# Editing a minibinder against a Planctomycetota lipoyl-binding domain-containing protein

Target sequence, possibly one domain of the protein: MNNVPHTAAPPVDDRAVLRLVSADEQATVATVPGTDYALRFAPSPDPSSLVESIGRRVTGRIEGRALRLHRASAGGRFIEPADGHPRIVQGTVAAIDGVANRVLLRAVVPMWLTVHEGQSATAFKVGDMLNCYVESGMAFVRCE

Starting 64-residue binder: QDESDFEKLDRLYEEFEAALSYEDENGNLQLASASSAPANSNISEDEYQQFMQRMYAFLDKLEQ

Backbone model:
Amino acid sequence: MNNVPHTAAPPVDDRAVLRLVSADEQATVATVPGTDYALRFAPSPDPSSLVESIGRRVTGRIEGRALRLHRASAGGRFIEPADGHPRIVQGTVAAIDGVANRVLLRAVVPMWLTVHEGQSATAFKVGDMLNCYVESGMAFVRCE
Amino acid sequence: QDESDFEKLDRLYEEFEAALSYEDENGNLQLASASSAPANSNISEDEYQQFMQRMYAFLDKLEQ
Repeated sequence: MNNVPHTAAPPVDDRAVLRLVSADEQATVATVPGTDYALRFAPSPDPSSLVESIGRRVTGRIEGRALRLHRASAGGRFIEPADGHPRIVQGTVAAIDGVANRVLLRAVVPMWLTVHEGQSATAFKVGDMLNCYVESGMAFVRCE
Repeated sequence: QDESDFEKLDRLYEEFEAALSYEDENGNLQLASASSAPANSNISEDEYQQFMQRMYAFLDKLEQ
């Protein structure tokens, strides 16, 4: 009997709704509706499957790796840069997955951040405000 | 002796928070960002951009 959680998350919604701008072998680019954010993600493993959705809203999960997480003394939810691949993200912890060693961060959009081996996701708690350095190449994994 | 990359990241975060924090109108401490950079911050836009470029260059180096 495998007790490892399925890919389905706890009742916390981990999906982001984006507007797809482009998808090719170099990158997937999408905007966050209602904001000035234009996020550059790693290329989809199948970019041709996204072509029909260019210009439309798409729903999926954002996944990345955190090089370092810090409890923030100052508030704010943001992604830096606002136009390009994310490098710094700040938001609140919405969920912790200790088995996969990742946190669900509610920044401008929700994202799963796998924590580098030098830290542990379970060192944080739901509600913590975190500032995170993230590796380039965050993925957008379409679910609809 | 040698400062590890993670100790450098921790120090850069402390510099980031110290340089770019401001109090909002309710007295709550907030961290400035490009999408929310406040006109009432003591940090000029030029200083903000210089700081961010330094952080990005360091992060790029770590990924090589």

The site was a set of target strands and their flanking loops, where Phe78, Ile88 and Tyr133 offered nonpolar surface among the charged Arg68, Glu80 and Arg87. The binder's first helix ran from target Arg68 to Ser73, its second strand paired with target Gly75, and its second helix reached target Glu80, Arg87 and Ser136.

The structures and binding effects described here may be plausible, but all were predicted, not measured.

## Variant 1

F6E, A34Y and E63S had a negative predicted effect. Glu6 formed a salt bridge with target Arg68, but Tyr34 lost the backbone hydrogen bond to target Glu80, and the short Ser63 let go of target Arg87 and Ser136. The starting design remained the running best.

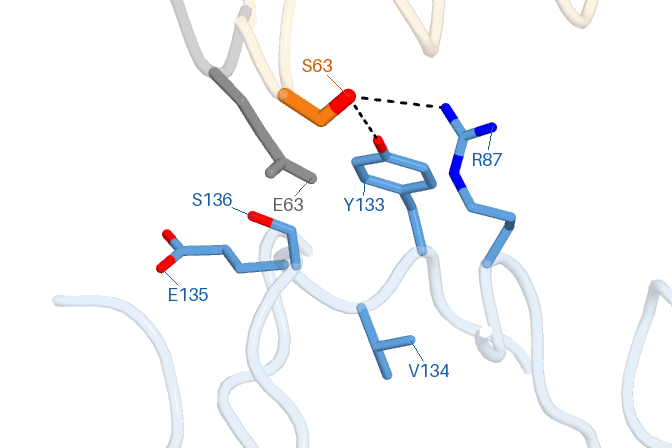
E63S near target Arg87 and Ser136, with the old side chain gray, the new one orange and target residues blue. These views use one predicted model apiece and draw its polar contacts as dashes; the description keeps to bonds found in a majority of the models.

## Variant 2

F16Y alone made the modelled interaction much stronger and gave a new running best. The ring, on the first helix, shifted its packing from target Phe78 to Ile88. Tyrosine's hydroxyl made no identified hydrogen bond, and the contacts did not explain so large a gain.

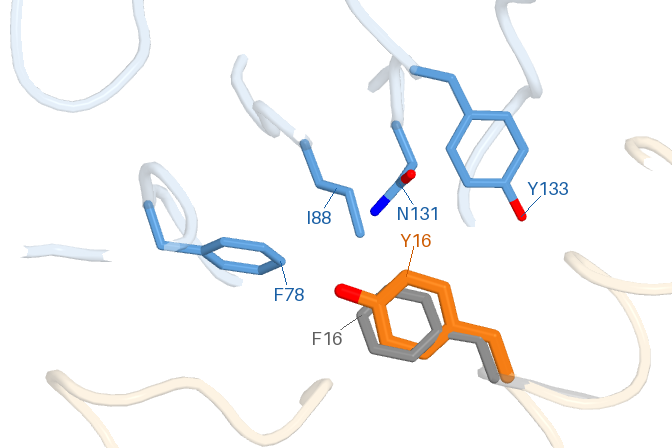
F16Y among target Phe78, Ile88, Asn131 and Tyr133.

## Variant 3

With E17S, Y48H, M55L and L59M, the predicted effect was strongly negative. Ser17 still hydrogen-bonded to target Ser73 but no longer reached the backbone of Ser73 and Ala74. On the second helix, His48 lost the hydrogen bond to target Glu80 and Leu55 left target Ile88. Met59's added contact with target Leu67 apparently could not compensate.

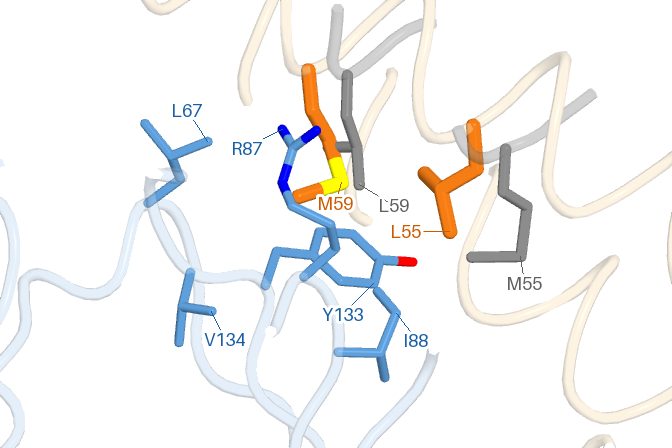
L59M and M55L beside target Leu67, Arg87, Ile88 and Tyr133.

## Variant 4

Y16D, E17Y and Q30R greatly weakened the modelled interaction. The binder could not be placed reliably, so its contacts were unknown. Putting a charge beside target Ile88 while removing the carboxylate that held target Ser73 may have been responsible.

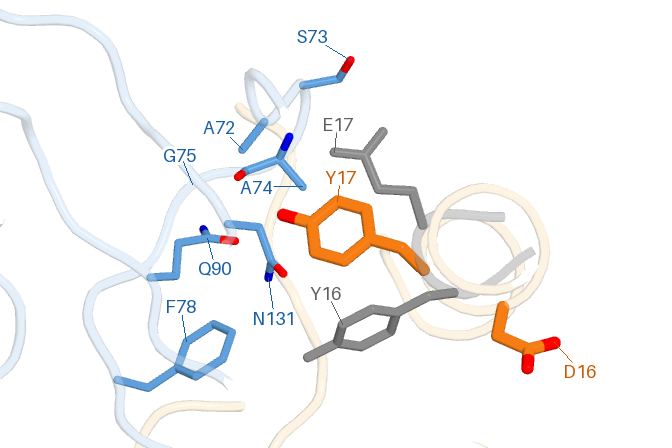
E17Y and Y16D laid onto the earlier pose, near target Ser73, Ala74 and Phe78.

## Variant 5

L31A, A34K and L59V had a large negative predicted effect. Ala31 kept its strand pairing and its contact with target Phe78, but Lys34 lost the backbone bond to target Glu80, and Val59 lost target Arg87. Shrinking both leucines probably loosened the packing.

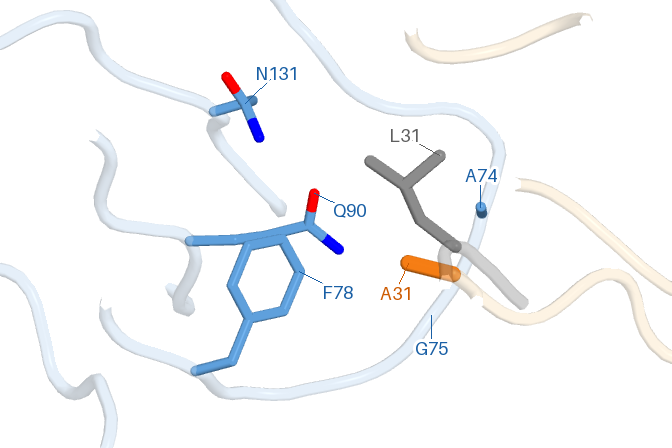
L31A beside target Gly75 and Phe78.

## Variant 6

The modelled interaction became much weaker with Y16F, E17W and Y48F. Trp17 lay against target Ala74 without glutamate's hydrogen bonds, and Phe48 lacked the hydroxyl that had held target Glu80. Binder Leu31 also lost its pairing with target Gly75, suggesting a disturbance beyond the edited positions.

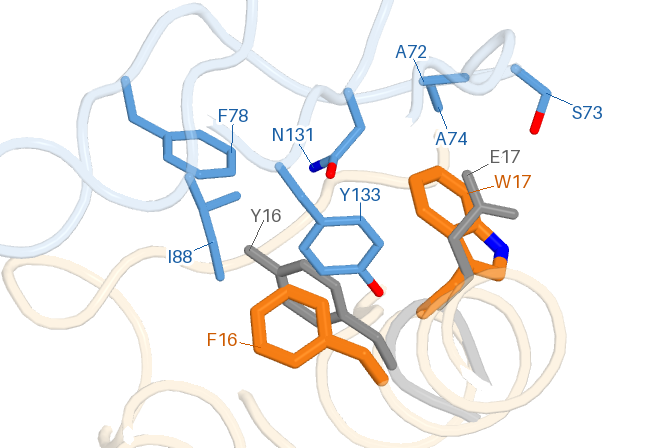
E17W and Y16F near target Ser73, Ala74 and Ile88.

## Variant 7

Together, Y16F, L29Y, A34H and D60E weakened the modelled interaction. His34 gained packing against target Tyr37, Glu80 and Ala82, and Tyr29 preserved leucine's contacts. Those gains were probably outweighed by Glu60 losing the salt bridge to target Arg87 and by the return to Phe16.

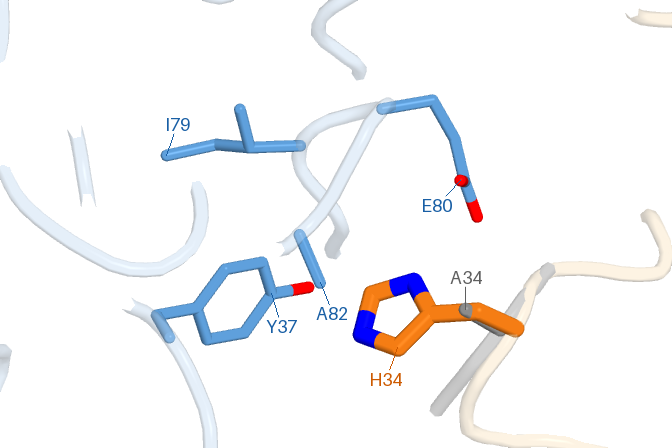
A34H among target Tyr37, Glu80 and Ala82.

## Variant 8

Q1M, M55T and Y56L had a positive predicted effect and were carried forward. Met1 gave the previously unengaged N-terminus a nonpolar contact with target Leu67. The smaller Thr55 and Leu56 stayed against target Tyr133 and Arg87, respectively, while binder Met52 picked up target Ile88. Either the new contact or the repacked helix could have helped.

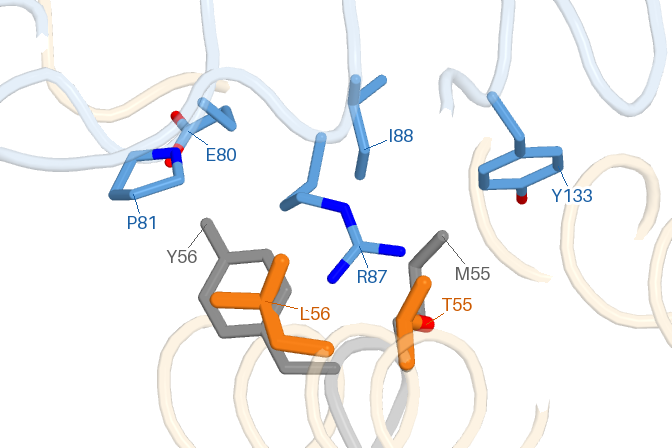
Y56L and M55T near target Arg87, Ile88 and Tyr133.

## Variant 9

D2S, F6L and Y13M left the modelled interaction essentially unchanged and were not kept. Position 2 stayed off the interface, and Leu6 retained target Arg68 while losing His116. Met13 preserved most of tyrosine's contacts, so neither ring seemed essential.

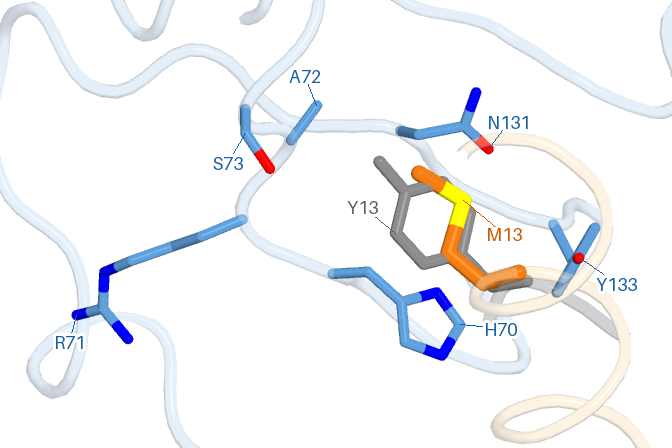
Y13M beside target His70, Ala72, Asn131 and Tyr133.

## Variant 10

For F6V, L9T, E17M and S33W, the predicted effect was sharply negative. Val6 only grazed target Arg68, although Thr9 kept leucine's partners. Met17 could not replace the hydrogen bonds to target Ser73, and Trp33 lost contact with target Phe78, perhaps being too bulky for that loop position.

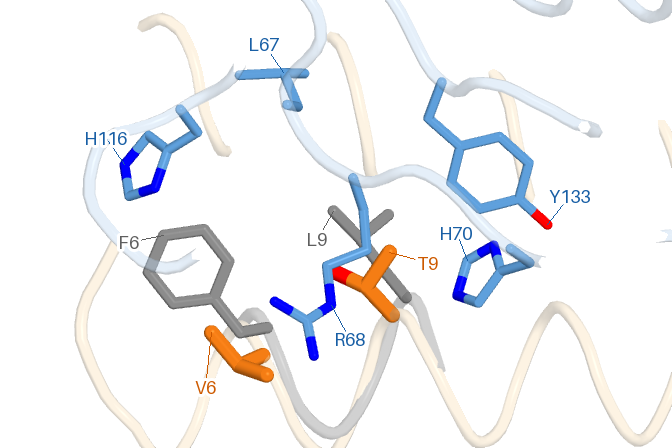
L9T and F6V near target Arg68, His116 and Tyr133.

## Variant 11

F6Y, D10E, Q30N and T55V gave a weaker modelled interaction. Tyr6 gained a hydrogen bond to target His116, but Glu10 lost the one to target His70, and Asn30 the one to target Gly76. Val55 eased away from target Tyr133. Side-chain length may have mattered at binder positions 10 and 30, since the functional groups were unchanged.

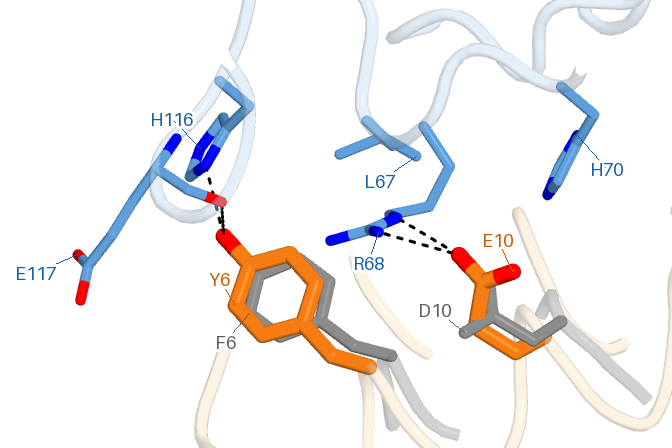
F6Y and D10E beside target Arg68, His70 and His116.

## Variant 12

The predicted effect of Y16F, E17M, Y48W and E63Q was negative. Phe16 moved back to target Phe78, while Met17 and Trp48 offered only packing where there had been hydrogen bonds. Neutral Gln63 reduced the salt bridge with target Arg87 to a hydrogen bond. Any of these could have contributed.

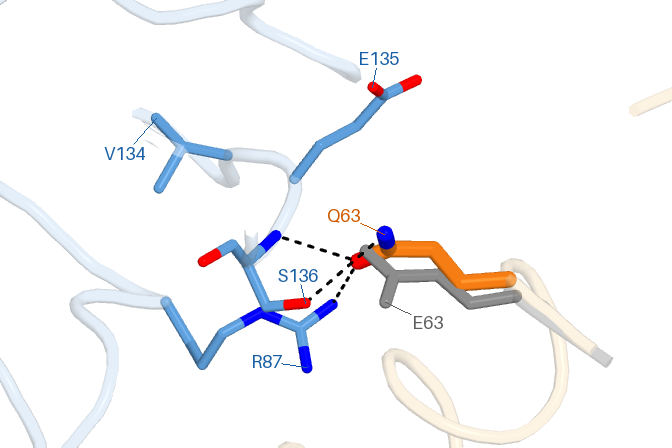
E63Q near target Arg87, Glu135 and Ser136.

## Variant 13

L9Y, Y13N, E17T and E63Y made the modelled interaction far weaker. No dependable pose emerged to explain it, though the edits had replaced residues holding target Arg68, His70, Ser73 and Arg87 all at once.

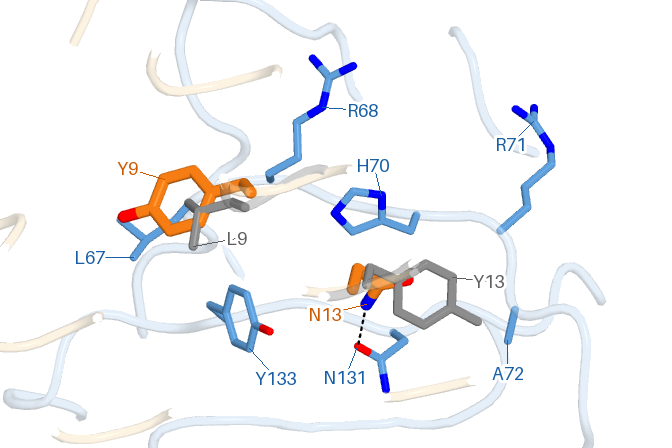
Y13N and L9Y with target Arg68, His70 and Tyr133.

## Variant 14

Y13M by itself had a neutral predicted effect, and the running best kept tyrosine. Methionine lost the packing against target Tyr133 but retained the backbone bond to it and still lay against target His70, Ala72 and Asn131. A flexible nonpolar chain was apparently enough.

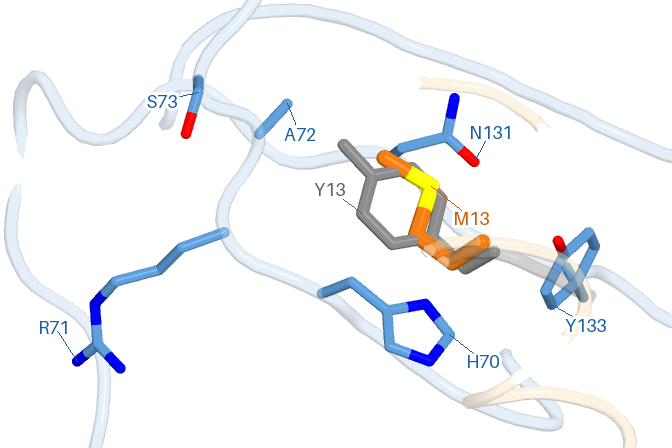
Y13M among target His70, Ala72, Asn131 and Tyr133.

## Variant 15

With Q30Y, L31Y and E63Q, the modelled interaction weakened. Tyr31 reached further, to target Ala72, Ser73 and Gln90, but may have crowded its neighbors: binder Tyr16 lost target Ile88, and binder Glu17 lost the target Ser73 backbone. Tyr30 gave up the bond to target Gly76, and Gln63 again lacked the salt bridge.

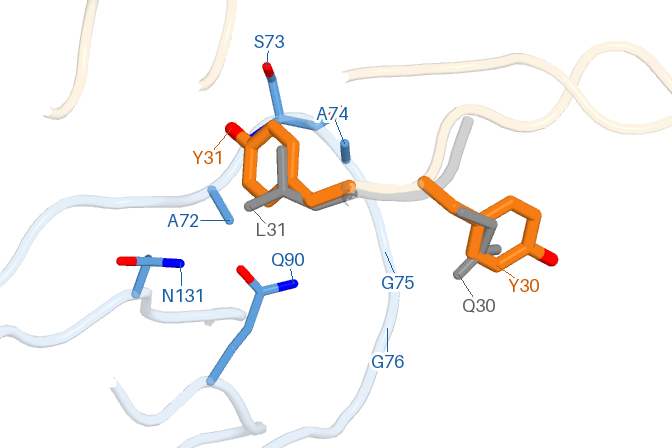
L31Y and Q30Y near target Ser73, Gly75, Gly76 and Gln90.

## Variant 16

F6L, L20F, A34S and S35K strengthened the modelled interaction, and this variant became the running best. In the binder's loop, Ser34 kept the backbone bond to target Glu80 and added another through its hydroxyl. Lys35 traded a hydrogen bond with target Tyr37 for a salt bridge with target Asp36. Leu6 stayed against target Arg68, and Phe20 made no lasting target contact. No single edit could be credited.

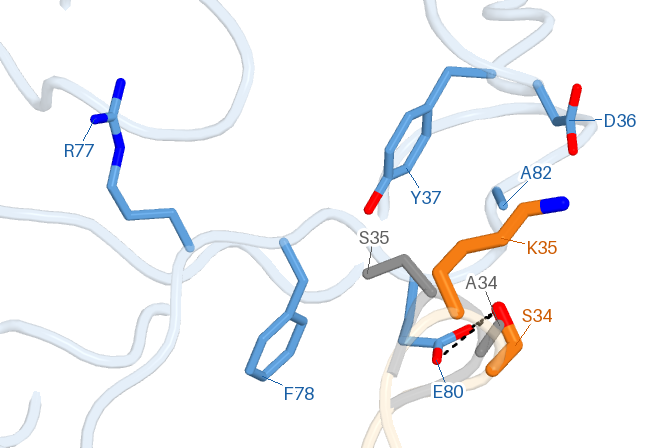
S35K and A34S beside target Asp36, Tyr37 and Glu80.

## Variant 17

Y16I, E17W, L31F and L56M had a strongly negative predicted effect. Phe31 and Met56 broadened their packing, but Ile16 lost target Phe78 and Ile88, and Trp17 lost the backbone bonds to target Ser73 and Ala74. Extra nonpolar contact seemed a poor substitute.

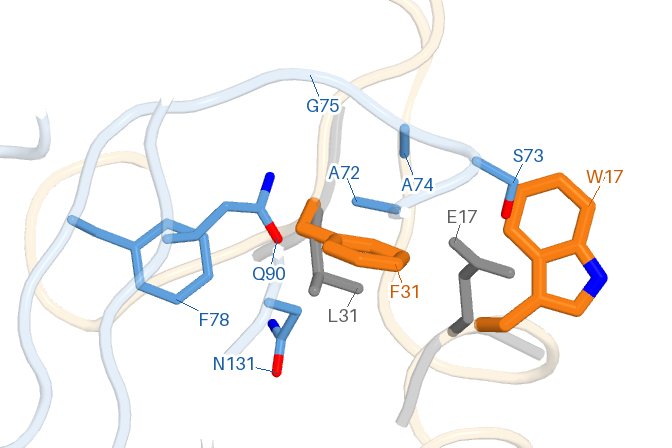
L31F and E17W near target Ser73, Ala74, Phe78 and Gln90.

## Variant 18

K35D made little difference to the modelled interaction and was not adopted. Asp35 lost contact with target Asp36, Tyr37 and Ala82, which suggested that lysine's salt bridge had not driven the gain in variant 16.

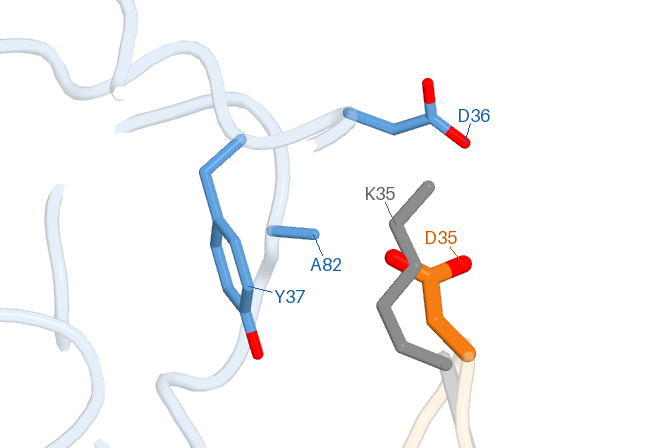
K35D beside target Asp36, Tyr37 and Ala82.

## Variant 19

The predicted effect of Y16M was about neutral, so Tyr16 stayed. Methionine lost target Phe78 and only brushed target Ile88, Asn131 and Tyr133. Neither a hydroxyl nor close packing appeared necessary in this background, leaving tyrosine's advantage over phenylalanine unexplained.

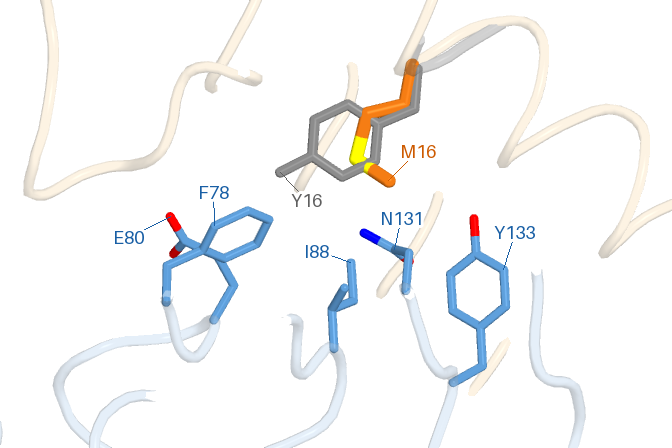
Y16M among target Phe78, Ile88, Asn131 and Tyr133.

## The final design

Variant 16 was the overall best, with a much stronger modelled interaction than the start and a confidently predicted interface. It carried Q1M, F6L, F16Y, L20F, A34S, S35K, M55T and Y56L.

Final sequence: MDESDLEKLDRLYEEYEAAFSYEDENGNLQLASSKSAPANSNISEDEYQQFMQRTLAFLDKLEQ

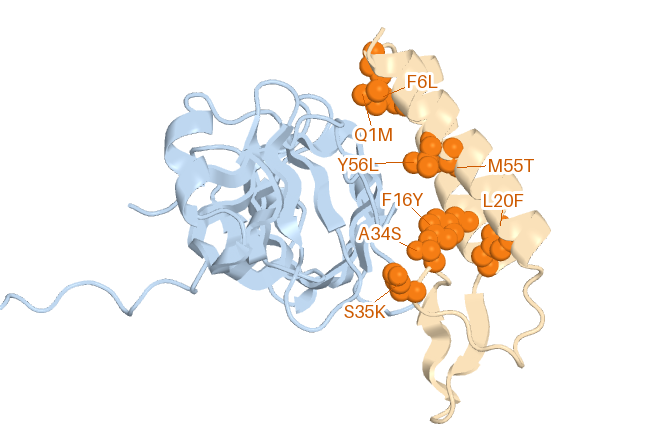
The final complex, with the target pale blue, the binder pale orange and side chains that differ from the start as orange spheres.

## What the target wanted

The predictions favored nonpolar packing over target Phe78, Ile88 and Tyr133, with leucines at binder positions 9, 31 and 59. Tyrosine over phenylalanine at binder position 16 was the only gain traced to a single edit, although methionine served about as well as tyrosine there and at position 13.

Around that core, they favored well-matched polar groups: binder Glu17 at the target's Ser73 loop, Asp10 at target Arg68 and His70, Ser34 and Tyr48 at target Glu80, and Asp60 and Glu63 at target Arg87. The binder's second strand supplied backbone pairing with target Gly75, while binder position 35 tolerated either charge.

They disfavored exchanging those polar contacts for bulk, or shrinking the core leucines. Every variant that replaced binder Glu17, Leu31, Tyr48 or Glu63 had a weaker modelled interaction, though always alongside other edits, so their individual costs remained inferences.